User: The target is an antitoxin Xre/MbcA/ParS toxin-binding domain-containing protein from Pseudomonas.

Target sequence: MYIIRYALEGFDLRDVVNMISTSELYRESELVQLITGRSVRTVRRLLNSDEPTRLSRQQSMIAFQYAHTLESAIEVFHDQSSAEEWLNKATKWLNGYRPVALIESSLGYQSVDAYLHRIKYGVYQ

Starting minibinder sequence: DEEDIEFIKEMLELLKRALRRAKKDPSPQSKWRLWFLIAFVAVLLEELEEEEEEETEEEEELEEELEELEEEFIEIFGQ

Modelled complex:
Amino acid sequence: MYIIRYALEGFDLRDVVNMISTSELYRESELVQLITGRSVRTVRRLLNSDEPTRLSRQQSMIAFQYAHTLESAIEVFHDQSSAEEWLNKATKWLNGYRPVALIESSLGYQSVDAYLHRIKYGVYQ
Amino acid sequence: DEEDIEFIKEMLELLKRALRRAKKDPSPQSKWRLWFLIAFVAVLLEELEEEEEEETEEEEELEEELEELEEEFIEIFGQ
């Protein structure tokens, strides 16, 4: 019940940052800006505020797309470090884009997800 | 619709596998990521159920699976 209530109102910025901080937040300023549209410095200031900051539904969707893509990649590459490295590495089959740069849009996210499926099933089948 | 149901099924299966991995090696990183994913699947299922006046058998099964995942998440991470 509590999980559903949070999702309907948009996710709390602190929860999203806790998820991101597993990937070294201060080194992932692109990821912070991708999801929140704000600088790391601004996000830190908001987190030091007494009032919680809610992400919009669109920002929360981008956070979901990142979380899903990362979990899928962990399954393919067998550890989080390798999966995060893959997310940040430009590749020809994504037209020179890094996977993390594509997940802010629905089409980019779908392309990355489809590619992970190819790695998982096409290479090993 | 059918595509939404299929996506939710795929997400639930992914989460089952991820929780099995987390049960063996729980971490703060997996806790927040899995919490986030479970919350989103719960929203998606609720939105799907609101589109229909009556809940289908398939939607009831997905809801039960989600509840089982939520219970397992709490068992693993203790919160």

Model: All structures and binding effects discussed here are computed, not measured.

User: What happens when the binder's Ala18 goes to Lys and Trp32 to Thr?

Model: Computed binding goes down, so the starting design remains the parent sequence. Lys18 forms a salt bridge with target Glu71, but binder Arg21 loses its bridges to target Glu71 and Glu75. The smaller Thr32 keeps target Met19 and releases Asn18. Either mutation could be responsible.

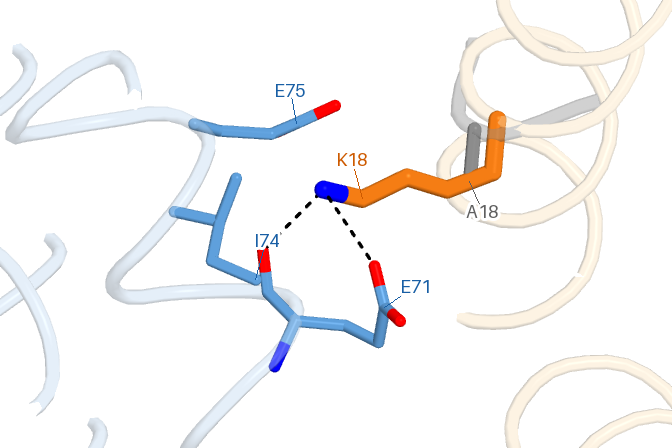
Ala18 to Lys near target Glu71 and Glu75, with the old side chain gray, the new one orange and target residues blue. The close-ups each come from a single predicted structure, whose polar contacts are dashed; a bond that most other predictions lack is treated as absent in the text.

User: What about Gln29 to Leu with Trp35 to Tyr?

Model: The pair is expected to hurt and is dropped. Leu29 adds target Met19 and Gln80 to its contact with Thr22, while position 35 moves from target Asp15 to Tyr6. These contacts don't explain the decline.

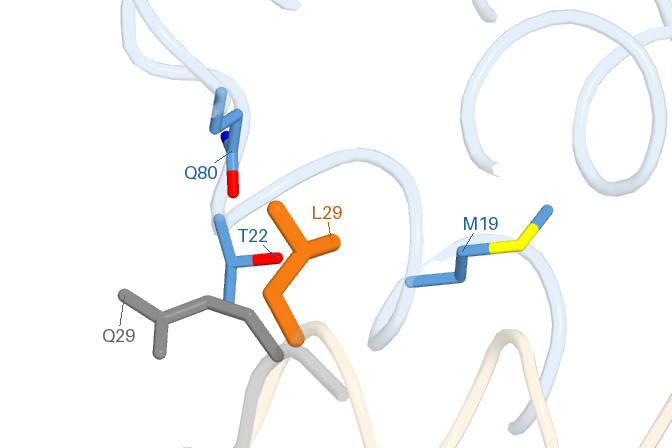
Gln29 to Leu beside target Met19, Thr22 and Gln80.

User: And Phe36 to Ile?

Model: Predicted affinity rises, making this the parent sequence. In the binder's second helix, Ile36 retains target Phe11, Val16 and Met19 but leaves Ala63 and Phe64. Binder Trp32 now reaches target Asp15, and binder Arg33 reaches target Met19. A smaller hydrophobic side chain may let its neighbors settle closer.

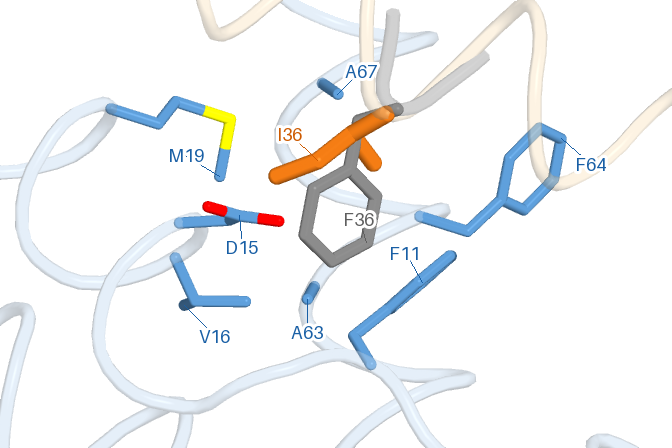
Phe36 to Ile among target Phe11, Val16, Met19 and Phe64.

User: How do Leu37 to Ile and Phe40 to Tyr fare?

Model: Together they are predicted to boost binding, and both enter the parent sequence. Ile37 keeps leucine's contacts with target Phe64, Ala67, His68 and Glu71. Tyr40 stays against target Phe11, Met61 and Phe64, giving up Tyr6. Binder Ile36 gains target Phe64 and binder Ala39 gains target Phe11, suggesting a snugger hydrophobic fit, though neither mutation can take sole credit.

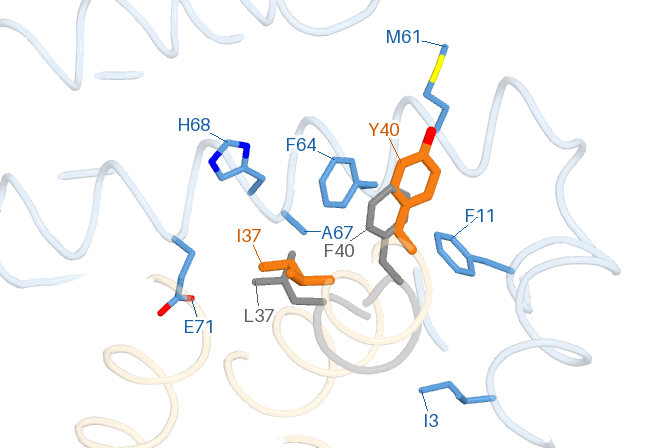
Leu37 to Ile and Phe40 to Tyr against target Phe11, Met61, Phe64 and His68.

User: What do Leu14 to Glu, Arg33 to Gln and Glu47 to Leu do?

Model: Predicted affinity falls, and none is kept. Glu14 trades contact with target Glu71 for a hydrogen bond to His68. Gln33 hydrogen-bonds to target Glu71, replacing arginine's salt bridge, and loses the bond to Gln80. Leu47 cannot pair with target Arg57 as glutamate did. Lost charge pairing is a plausible cause.

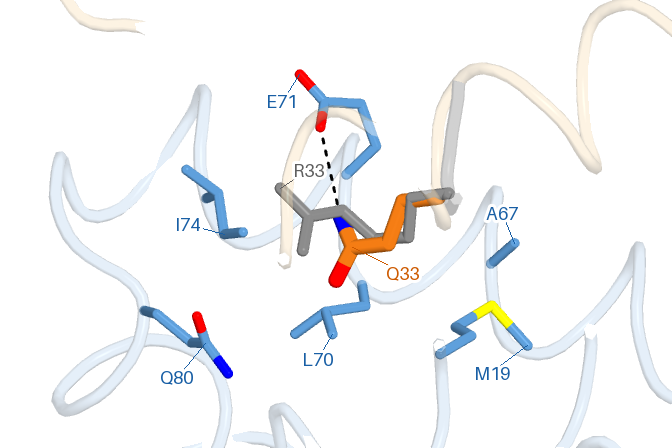
Arg33 to Gln near target Leu70, Glu71 and Gln80.

User: Does Glu46 to Leu matter?

Model: Computed binding holds steady, as does the parent sequence. Position 46 swaps target Ile4 for Leu8, apparently an even trade between nonpolar partners.

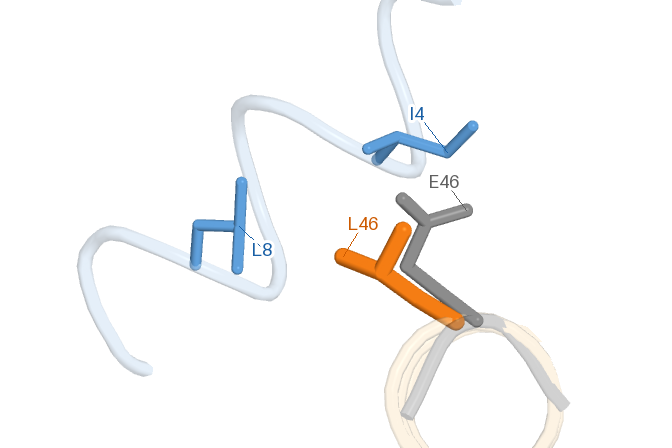
Glu46 to Leu near target Ile4 and Leu8.

User: How about Trp32 to Glu with Trp35 to Tyr?

Model: Little change in binding is predicted, so neither is adopted. Glu32 keeps target Asn18 and Met19 and exchanges Asp15 for Thr22. Tyr35 keeps target Ile3 and exchanges Tyr6 for Asp15. Neither site seems to require tryptophan's bulk.

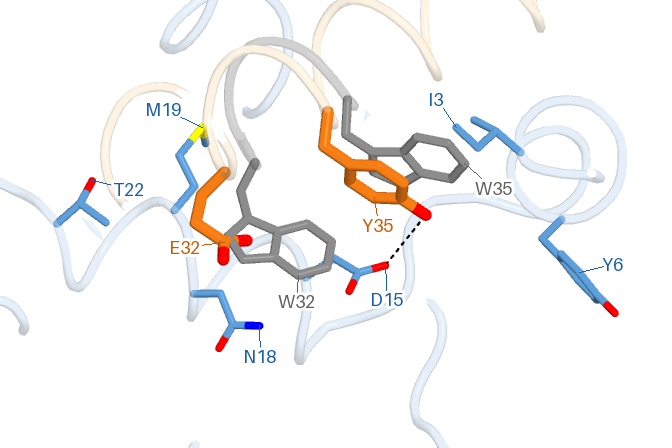
Trp32 to Glu and Trp35 to Tyr near target Ile3, Asp15, Asn18 and Met19.

User: Suppose the candidate combines Leu14 to Phe, Trp35 to Tyr and Val43 to Ile?

Model: Computed binding goes up, and all three join the parent sequence. In the first helix, Phe14 spreads across target His68, Glu71 and Ser72, where leucine met only Glu71. Tyr35 leaves target Ile3 and Tyr6 for Ile4 and a hydrogen bond to Asp15. Position 43 shifts from target Ala7 and Leu8 to Phe11. The binder's third helix also gains target Ile3 and Ile4. Broader packing may explain the gain, but individual contributions are unresolved.

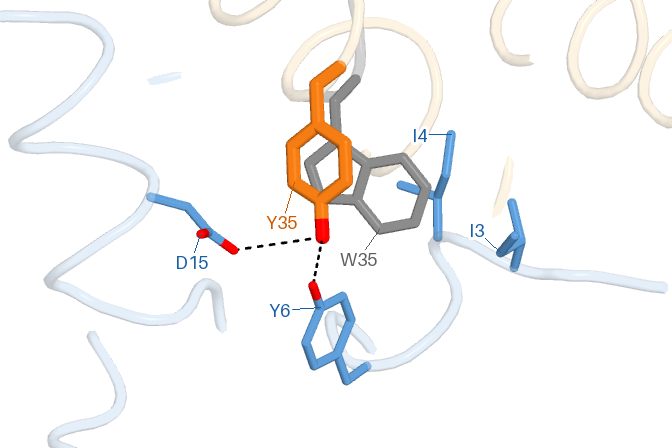
Trp35 to Tyr near target Ile3, Ile4, Tyr6 and Asp15.

User: What follows from Phe7 to Leu and Phe14 to Tyr?

Model: Predicted affinity falls sharply, and both are discarded. Leu7 loses phenylalanine's contact with target Phe64. Tyr14 hydrogen-bonds to target Glu71 and meets Glu75, but leaves His68 and Ser72. Either loss could loosen the first helix's hold.

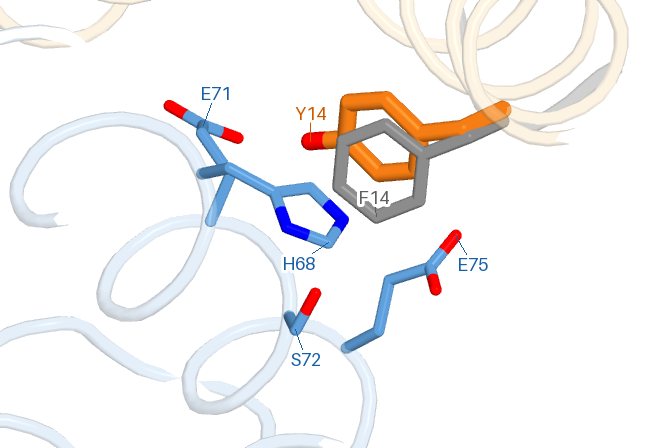
Phe14 to Tyr near target His68, Glu71, Ser72 and Glu75.

User: And Arg21 to Lys?

Model: Expected binding is about the same, and arginine stays. Lysine keeps the charge but only grazes the target, losing the salt bridges to its Glu71 and Glu75. Those bridges therefore appear dispensable.

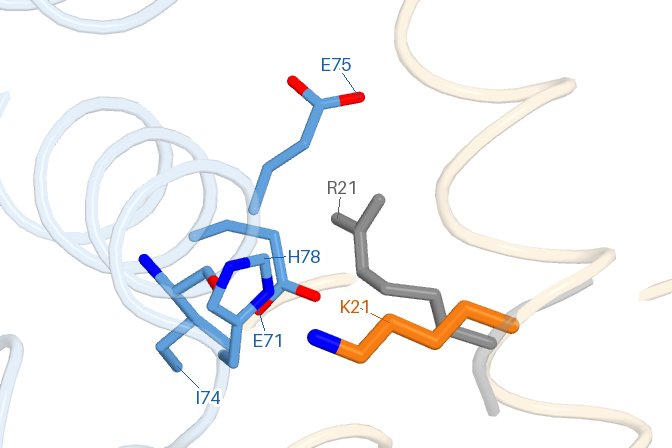
Arg21 to Lys near target Glu71, Ile74, Glu75 and His78.

User: What about Gln29 to Pro, Glu63 to Asp and Glu67 to Met?

Model: Predicted affinity hardly moves, and the parent sequence stands. Pro29 keeps target Thr22 but not Gln80. In the third helix, Asp63 adds a hydrogen bond to target Tyr2, while Met67 only brushes the target's Met1, which glutamate rested against.

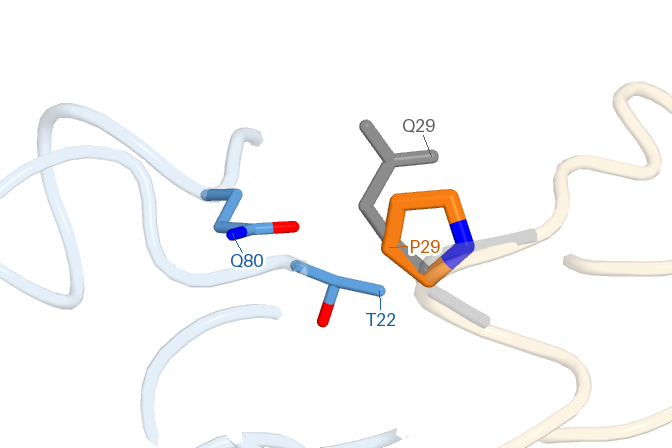
Gln29 to Pro beside target Thr22 and Gln80.

User: How does Ile36 to Met do?

Model: It makes no clear difference to computed binding, so isoleucine remains. Met36 keeps target Phe11 and Met19 and trades Ala67 for Asp15 and Val16. This largely greasy site seems to accept either aliphatic shape.

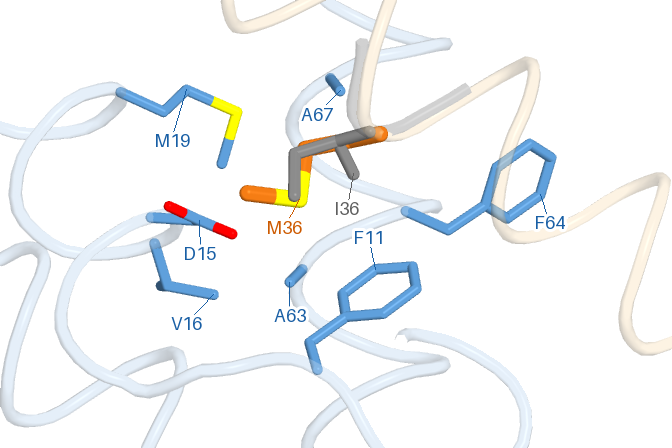
Ile36 to Met among target Phe11, Asp15, Val16 and Met19.

User: And Trp32 to Asp?

Model: This is predicted to be neutral and is not retained. Asp32 lets go of target Asp15 but still meets Asn18 and Met19, suggesting the large ring adds little.

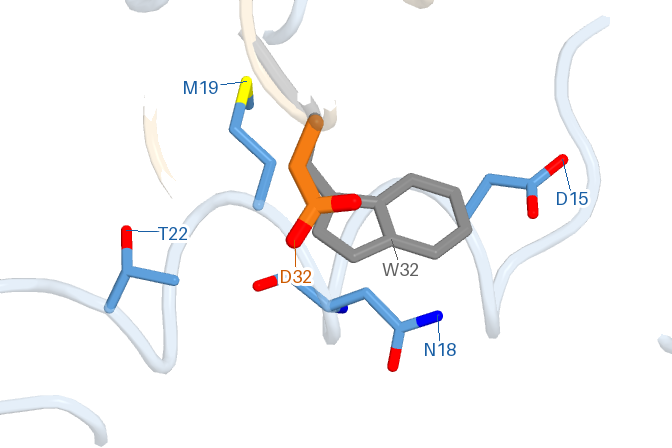
Trp32 to Asp near target Asp15, Asn18 and Met19.

User: What happens with Glu63 to Gly and Glu70 to Lys?

Model: Computed binding stays level, so both are set aside. Gly63 loses target Tyr2, and Lys70 merely skims target Ile4, where glutamate lay against Tyr2 and Ile4. These contacts seem to carry little weight.

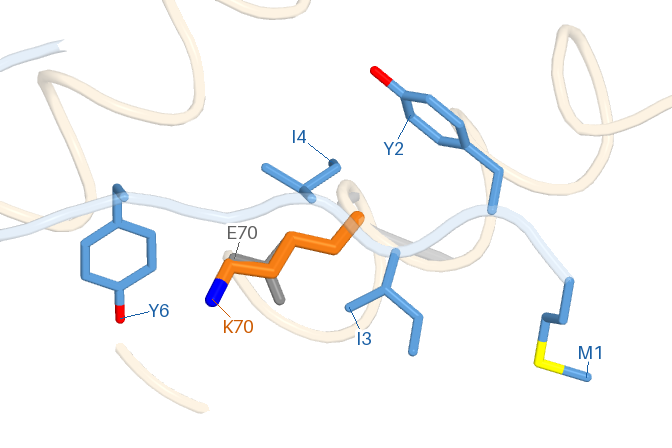
Glu70 to Lys near target Tyr2 and Ile4.

User: What about Glu47 to Tyr with Glu67 to Asp?

Model: No appreciable change in affinity is expected, and neither is kept. Tyr47 replaces the salt bridge to target Arg57 with packing against Arg57 and Leu8, which may compensate. The shorter Asp67 loses target Met1.

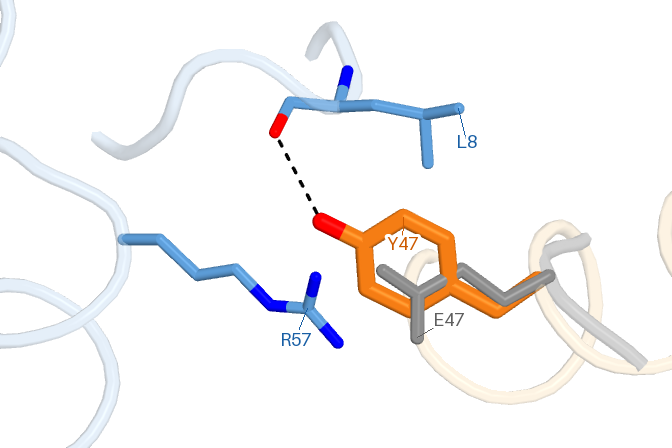
Glu47 to Tyr beside target Leu8 and Arg57.

User: How do Phe14 to Leu, Arg21 to Met and Phe73 to Leu fare?

Model: They are predicted to diminish binding and are dropped. Leu14 keeps target Glu71 but loses His68 and Ser72. Uncharged Met21 gives up the bridges to target Glu71 and Glu75, and Leu73 slips off target Ile4. The result fits a preference for Phe14 without isolating it.

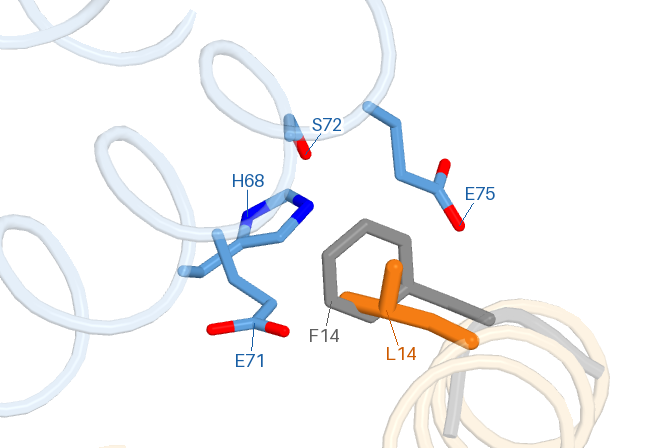
Phe14 to Leu near target His68, Glu71 and Ser72.

User: And Arg21 to Lys, Trp32 to Pro and Ala39 to Ser?

Model: Predicted affinity is essentially unchanged, as is the parent sequence. Lys21 again forfeits the salt bridges. Pro32 keeps target Asn18 and Met19, trading Asp15 for Thr22, and Ser39 touches target Phe11 as alanine did.

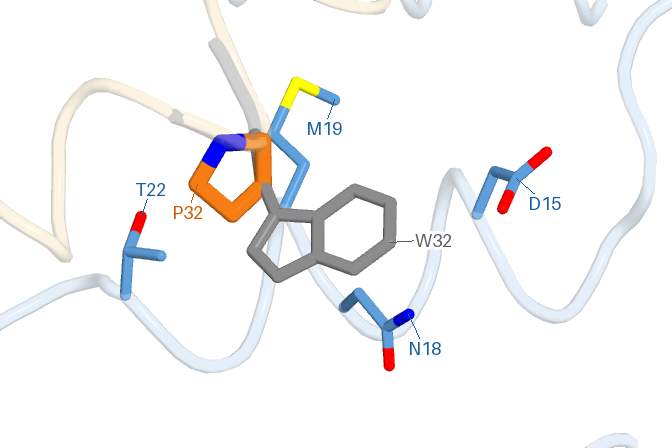
Trp32 to Pro near target Asp15, Asn18, Met19 and Thr22.

User: What do Gln29 to Leu and Ala39 to Tyr do?

Model: Computed binding shows no real shift, so neither is adopted. Leu29 keeps target Thr22 and loses Gln80. Tyr39 adds packing against target Tyr6 and Ala7, plus hydrogen bonds to target Arg54 and the backbone of Tyr6 and Glu9. Binder Tyr35 and Phe73 lose target Ile4, however, which may offset this.

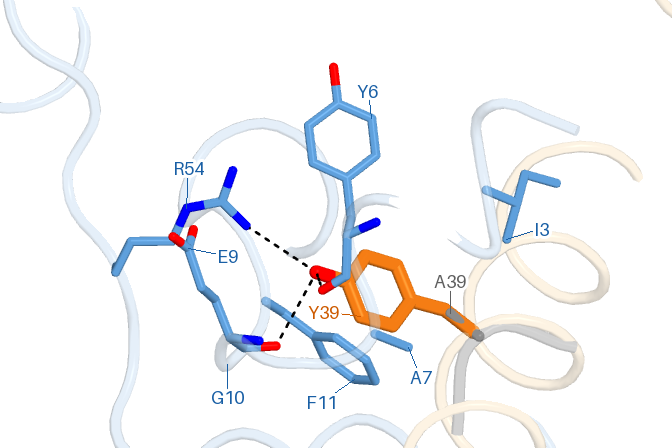
Ala39 to Tyr near target Tyr6, Ala7, Glu9, Phe11 and Arg54.

User: Which design is best overall, and what does this target want?

Model: The best carries Leu14 to Phe, Trp35 to Tyr, Phe36 to Ile, Leu37 to Ile, Phe40 to Tyr and Val43 to Ile. Its predicted binding is far stronger than the starting design's, with a confidently modelled interface.

Final sequence: DEEDIEFIKEMLEFLKRALRRAKKDPSPQSKWRLYIIIAYVAILLEELEEEEEEETEEEEELEEELEELEEEFIEIFGQ

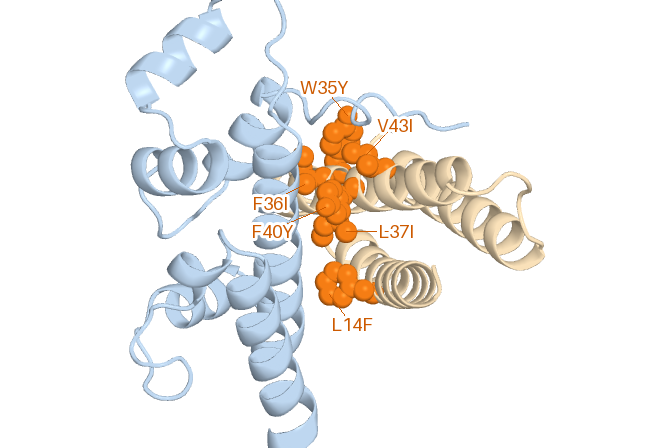
The whole final complex, with the target pale blue, the binder pale orange and side chains that differ from the start as orange spheres.

The predictions favor a hydrophobic second helix covering target Phe11, Met19, Met61, Phe64 and Ala67. At binder position 36, isoleucine or methionine suits better than phenylalanine, the only gain traced to one position. Ile37, Tyr40 and Ile43 complete that face, while Tyr35 offers a hydrogen bond to target Asp15. They also favor binder Phe7 against target Phe64, binder Phe14 against target His68 and binder Arg33 paired with target Glu71, although the evidence comes from combined mutations.

Binder positions 32, 39, 46, 63, 67 and 70 look tolerant, and added contacts alone do not ensure a predicted gain. The changes to avoid are those that strip the first helix's aromatic packing or remove several charge pairs together, above all Leu7 combined with Tyr14.